Student: A tryptophan sits on a strand in this site on Endonuclease I. What are we starting from?

Tutor: The target is: MKVRYRSKFEENIVNEIKKKKIKYKYEEYEIDYTQPAIDRTYLPDLYFPKTNIFVELKGRLTIEDRKKHLWIQDQTDFDIRFCFMNANNKIRKGSKTKYSDWCEANNFIWCDKNIPLDWMKQ

The starting minibinder, 69 residues long, is: ESPEEEVERKYKALKAKLEASKKMTPESKKNNLRALRLAYGRFLKKGKKAFGQFMRVHKNVAGAYEAAQ

Predicted structure:
Amino acid sequence: MKVRYRSKFEENIVNEIKKKKIKYKYEEYEIDYTQPAIDRTYLPDLYFPKTNIFVELKGRLTIEDRKKHLWIQDQTDFDIRFCFMNANNKIRKGSKTKYSDWCEANNFIWCDKNIPLDWMKQ
Amino acid sequence: ESPEEEVERKYKALKAKLEASKKMTPESKKNNLRALRLAYGRFLKKGKKAFGQFMRVHKNVAGAYEAAQ
């Protein structure tokens, strides 16, 4: 298999190593390590004191948003719900999965376009 | 009663009330059934960690039901 170097600099260095007939490995030896955890703070868009419901207003639901909300759901007791500008948008280009489908699969409570009155007061 | 038994009992009881309600609008019934179902689904996946989350949603949905009666 032909090796593809990341740059001309790397190619030049490896060519010099080859000329000196030195045994080497290029991108073949993996070394594991663990990155420390990072503490984060999340600020929901809206909070309704009467119902104790937090609402996130989303025009786009990015992969980073989805990762973040899965972590928050796993780690907290807060009632955090989504209000989408368009819940039929796809989670990424070429996907058949809508924002609403992702919410259903991961048990996030959601609405489309307008926040239900029952979420804001009782 | 275990947390699992309590959540299941409360889910089934409130779901039945919502489904039978003639006072709630169709949209309110739909939204509240969705909220309750998703909270229950979360509890089924995560267990006791989601007990508080379920109970908060259940309280909200029960409140919406009572307000409509």

That tryptophan is the target's Trp110, next to Ile109 and near the acidic Asp74, Asp77, Glu104 and Asp118. The binder faces them with its second and third helices. All structures and outcomes here are computed, not measured.

Student: Is binding enhanced in the first trial, K46V+N60W?

Tutor: No, it is predicted to be greatly diminished. Binder Lys46 only grazes target Gln73 and Asp74, while binder Asn60 hydrogen-bonds through its backbone to target Gln122. The variant has no reliable docking. Tryptophan may be too bulky, but the substitutions aren't separated.

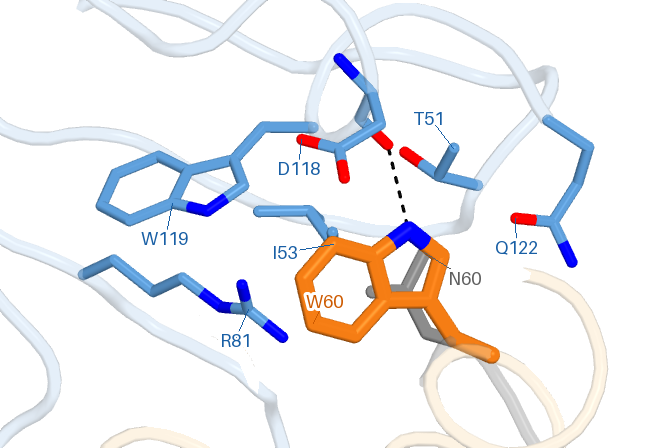
N60W, with the old side chain gray, the new one orange, and target residues including Thr51 and Gln122 blue. These views use one predicted model apiece and draw its polar contacts as dashes; the text goes by what most predictions agree on, which may be fewer bonds.

Student: Does N31D+V61T weaken or strengthen the grip?

Tutor: It strengthens the predicted grip and becomes the current lead. Binder Asp31 rests on target Pro116 as asparagine did, and position 61 has no steady contact either way. Elsewhere, binder Gly41 gains a backbone hydrogen bond to target Asn107, and binder Arg42 trades the target's Asn107 backbone for those of Gln73 and Thr76. Binder Val57 loses target Ile109, and binder Asn60 its bond to Gln122. The binder seems to resettle, though neither substitution can be credited alone.

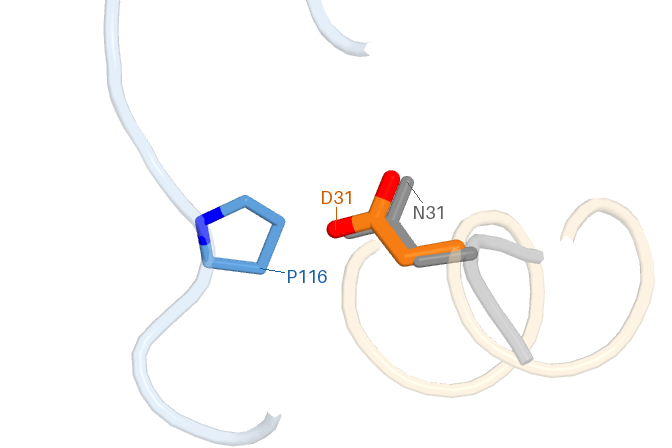
N31D beside target Pro116.

Student: Might R37N+A64Y bind more poorly?

Tutor: Yes, far poorer binding is expected, with no dependable pose. Asparagine cannot keep binder Arg37's salt bridge to target Glu104, and tyrosine may crowd the spot where binder Ala64 touches target Asp118. Either could be responsible.

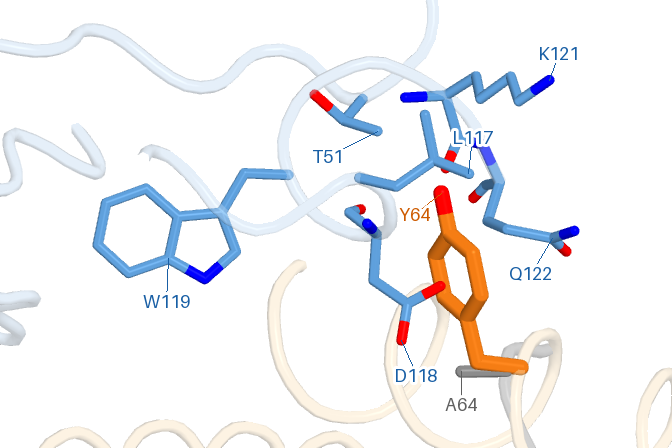
A64Y overlaid on the earlier pose, near target Asp118 and Gln122.

Student: What would you expect from R34M?

Tutor: Much weaker binding, likely, and the placement becomes uncertain. Binder Arg34, on the second helix, lies against target Trp110 and hydrogen-bonds to its backbone. Methionine keeps a long chain but cannot donate that bond, suggesting that packing alone is insufficient.

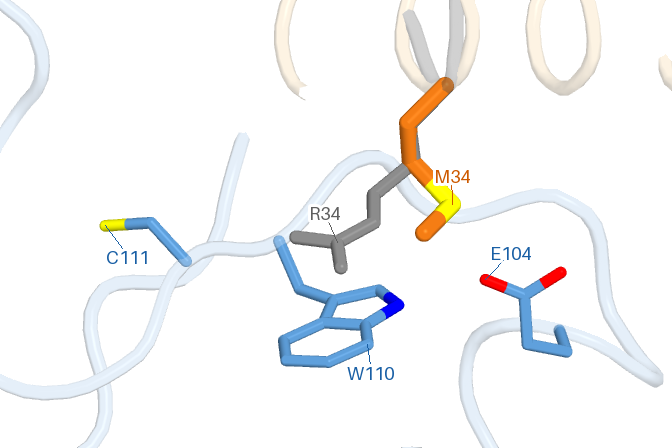
R34M overlaid on the earlier pose, by target Trp110.

Student: Would A50L help the binder engage?

Tutor: No, it should hinder engagement severely, leaving no convincing complex. Binder Ala50, on the third helix, has no steady target contact, so lost contacts don't explain this. Perhaps leucine needs more room than there is.

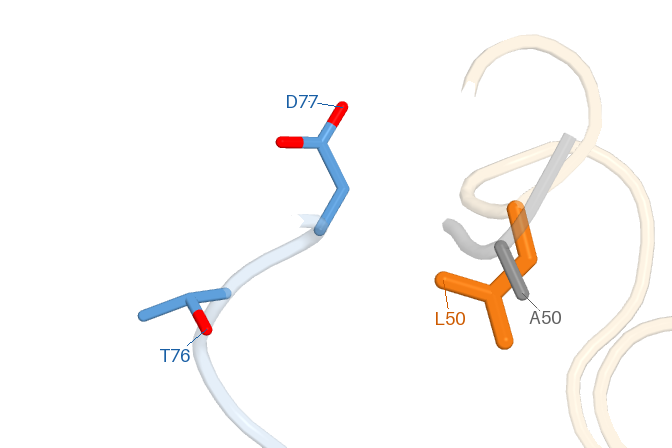
A50L near target Thr76 and Asp77.

Student: Tell me what L38E+R42Q+K49M does to affinity.

Tutor: It lowers predicted affinity sharply, and no clear pose emerges. Binder Leu38 nestles against target Glu104, Asn107 and Ile109, so glutamate would put a negative charge beside another. Binder Arg42 bonds to the backbones of target Gln73, Thr76 and Phe78, a spread glutamine is unlikely to cover. Binder Lys49 only brushes target Asp74 and Asp77. The blame cannot be divided.

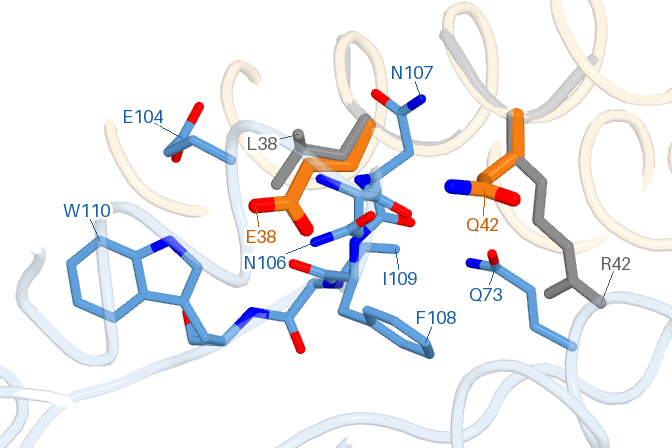
L38E and R42Q overlaid on the earlier pose, near target Gln73, Glu104 and Ile109.

Student: Is binding enhanced by Q53K?

Tutor: No, it is greatly diminished in the prediction, with no trustworthy docking. Binder Gln53, on the third helix, lies against target Asp77 and Asp79. Lysine looks complementary to those acids, but its length may fit poorly.

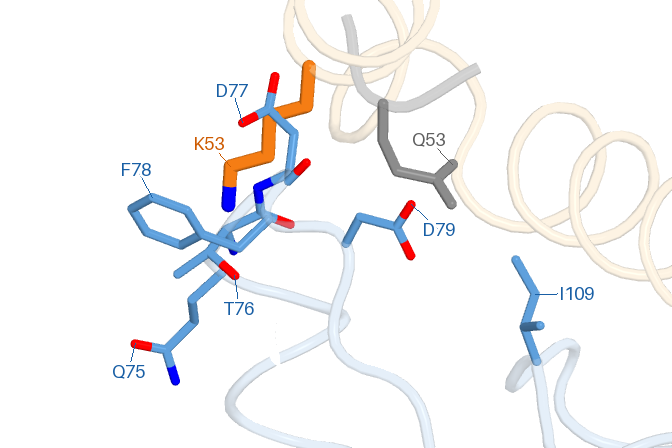
Q53K overlaid on the earlier pose, by target Asp77 and Asp79.

Student: Does R37H+R42Y weaken or strengthen the grip?

Tutor: It weakens the modelled grip greatly, and the pose is unresolved. The binder gives up two arginines, one paired with target Glu104 and one bonded to the target backbone around Thr76. These rings probably cannot reproduce arginine's reach and charge, though either loss might suffice.

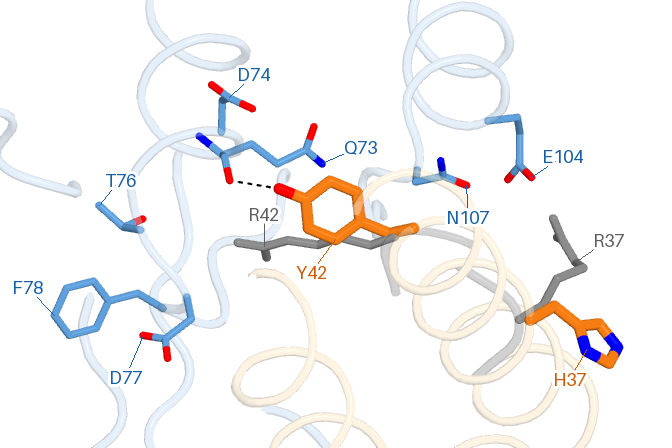
R37H and R42Y near target Gln73, Thr76 and Glu104.

Student: Might A50K+Q53H bind more poorly?

Tutor: Yes, much poorer binding is expected, without a settled pose. Binder position 50 grows again, and a rigid ring replaces the glutamine against target Asp77 and Asp79. Crowding is plausible at either place.

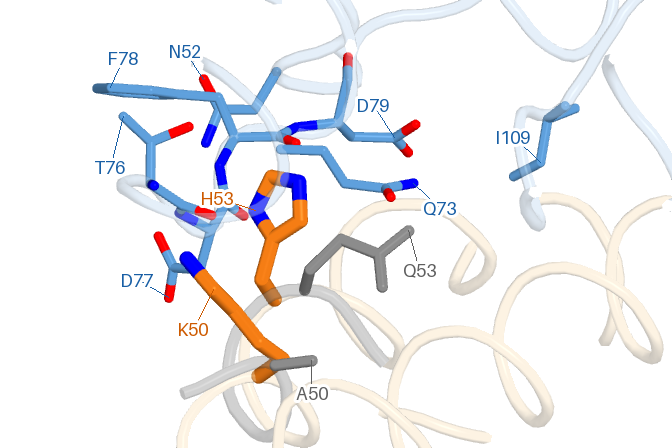
A50K and Q53H overlaid on the earlier pose, near target Asp77 and Asp79.

Student: What would you expect from P3E+T25S+H58Y?

Tutor: Stronger binding, probably, and this becomes the current lead. The positions lie in the binder's first helix, a loop and the third helix, and none steadily touches the target before or after. Binder Lys49, however, gains a salt bridge and a hydrogen bond to the backbone of target Asp74. The effect is presumably indirect, and its source is unclear.

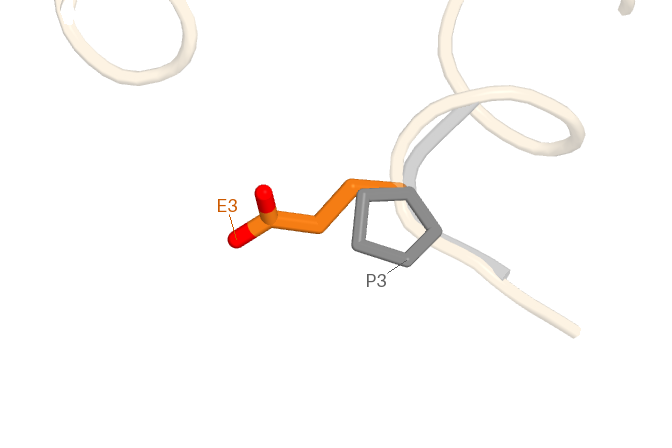
P3E, with no target residue close enough to draw.

Student: Would R42Q+Q53R help the binder engage?

Tutor: No, it should hinder engagement greatly. Binder Gln42 bonds to target Gln73 and Asn107, replacing arginine's bonds to the target's Gln73, Thr76 and Phe78 backbones. Binder Arg53 leaves target Asp77, lying against Phe78 and Asp79 and reaching the Asn107 backbone. Binder Gly41 and Lys49 each lose a hydrogen bond. The new contacts apparently don't compensate for the old.

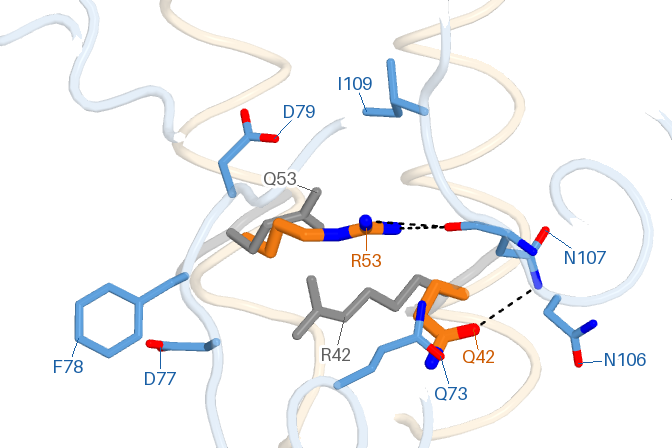
R42Q and Q53R near target Gln73, Phe78, Asp79 and Asn107.

Student: Tell me what R37F+R42K+K45R does to affinity.

Tutor: It lowers computed affinity steeply, with no credible docking. Phenylalanine at binder position 37 cannot pair with target Glu104. Lysine at 42 keeps the charge but lacks arginine's broad array of hydrogen-bond donors. Binder Lys45 only skims target Asn107. The arginine losses are likelier causes, though neither is isolated.

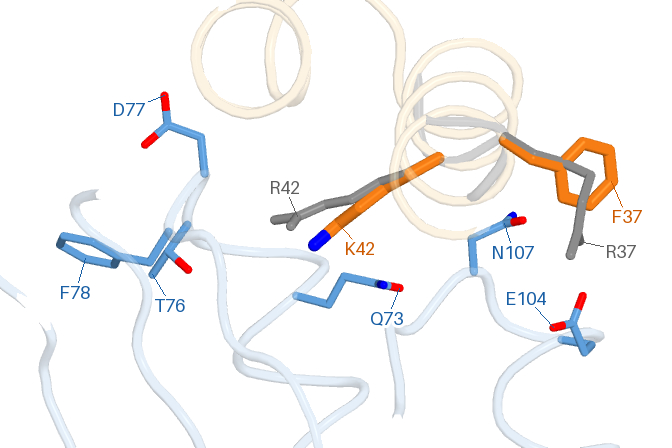
R37F and R42K overlaid on the earlier pose, near target Thr76, Phe78 and Glu104.

Student: Is binding enhanced by V57R?

Tutor: No, predicted binding is greatly diminished, and the pose is uncertain. Binder Val57 lightly touches target Asp79, Arg81 and Ile109. Arginine might be crowded there, or repelled by the target's Arg81.

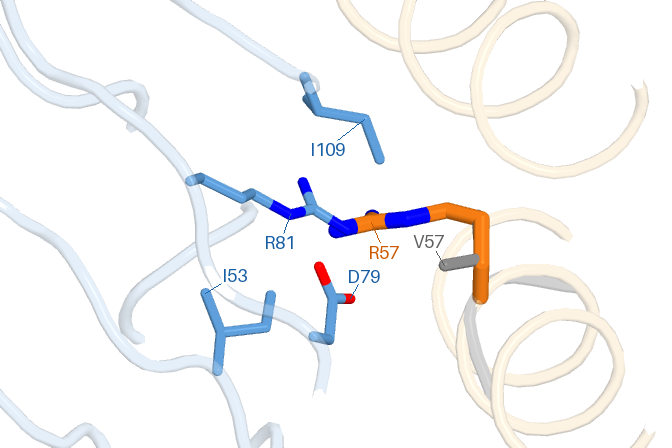
V57R overlaid on the earlier pose, near target Asp79, Arg81 and Ile109.

Student: Does Q53V weaken or strengthen the grip?

Tutor: It strengthens the predicted grip, giving the current lead. Binder Val53 rests against target Asp77 and Asp79 just as glutamine did, so the contacts alone don't explain the gain. Considering lysine, histidine and arginine here too, I infer that compactness matters more than complementary charge.

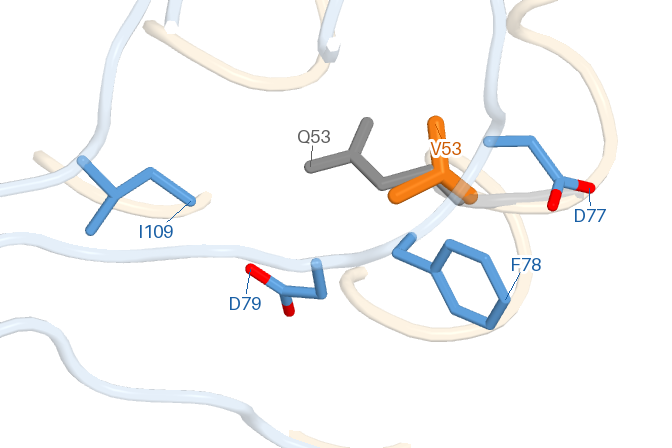
Q53V beside target Asp77 and Asp79.

Student: Might K49Q+N60A bind more poorly?

Tutor: Yes, far poorer binding is expected. Binder Gln49 bonds to the backbones of target Gln73, Asp74 and Thr76, but lysine's salt bridge to Asp74 is gone. Binder Asn60 lies against target Thr51 and bonds to its backbone, whereas alanine makes no steady contact. Binder Val57 regains target Ile109, apparently too little to offset the combined losses.

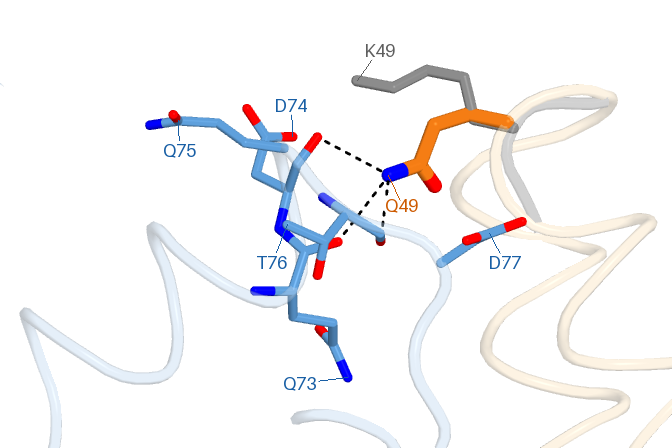
K49Q near target Gln73, Asp74 and Thr76.

Student: What would you expect from D31K+L38Y?

Tutor: Much weaker binding, likely, with no reliable placement. Binder position 31 reverses its charge beside target Pro116, and tyrosine may overfill the space binder Leu38 occupies among target Glu104, Asn107 and Ile109. Either could matter.

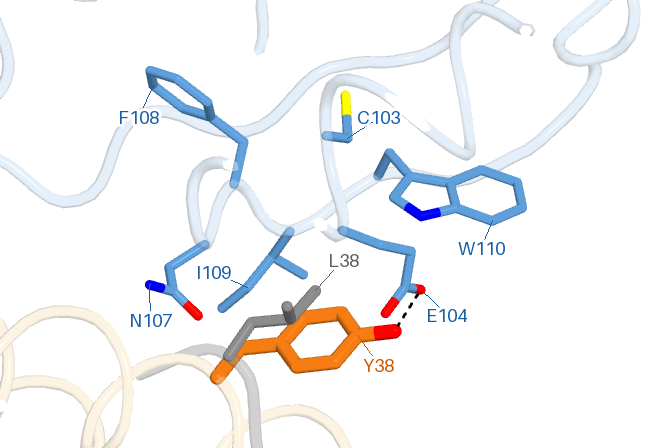
L38Y among target Glu104, Asn107 and Ile109.

Student: Which design comes out best overall?

Tutor: The one carrying P3E+T25S+N31D+Q53V+H58Y+V61T, which has a confidently modelled interface and is predicted to bind far better than the start: ESEEEEVERKYKALKAKLEASKKMSPESKKDNLRALRLAYGRFLKKGKKAFGVFMRVYKNTAGAYEAAQ

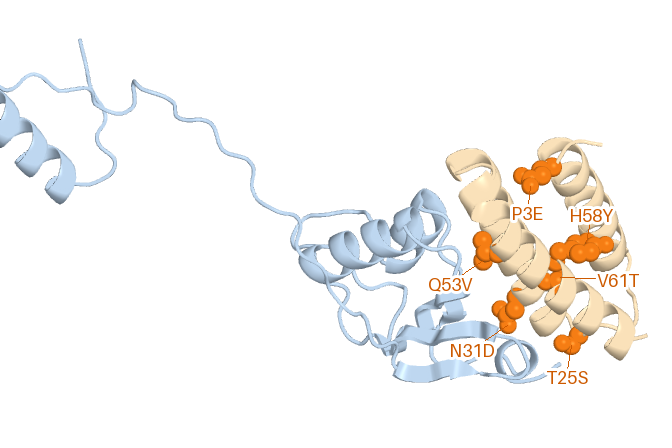
The final complex, with the target pale blue, the binder pale orange, and side chains that differ from the start as orange spheres.

Student: So what does this target want from a binder?

Tutor: The predictions favor arginines on the binder's second helix: Arg34 against target Trp110, Arg37 paired with Glu104, and Arg42 bonding to the Thr76 and Phe78 backbones. Between them, binder Ala35 and Leu38 supply modest nonpolar side chains against target Ile109. Binder Lys46 and Lys49 pair with target Asp74, and binder Arg56 with Asp77. Small polar groups hold the edges, with binder Ser28 and Asn32 on target Asp118, and binder Asn60 on Thr51.

They also favor compact residues at binder positions 50, 53 and 57. The clearest things to avoid are methionine at 34, leucine at 50, lysine at 53 and arginine at 57. Replacing binder Arg37, Leu38, Arg42 or Lys49 also looks risky, though that evidence comes only from combined substitutions. Positive charge seems useful where its reach fits, rather than beside every target acid.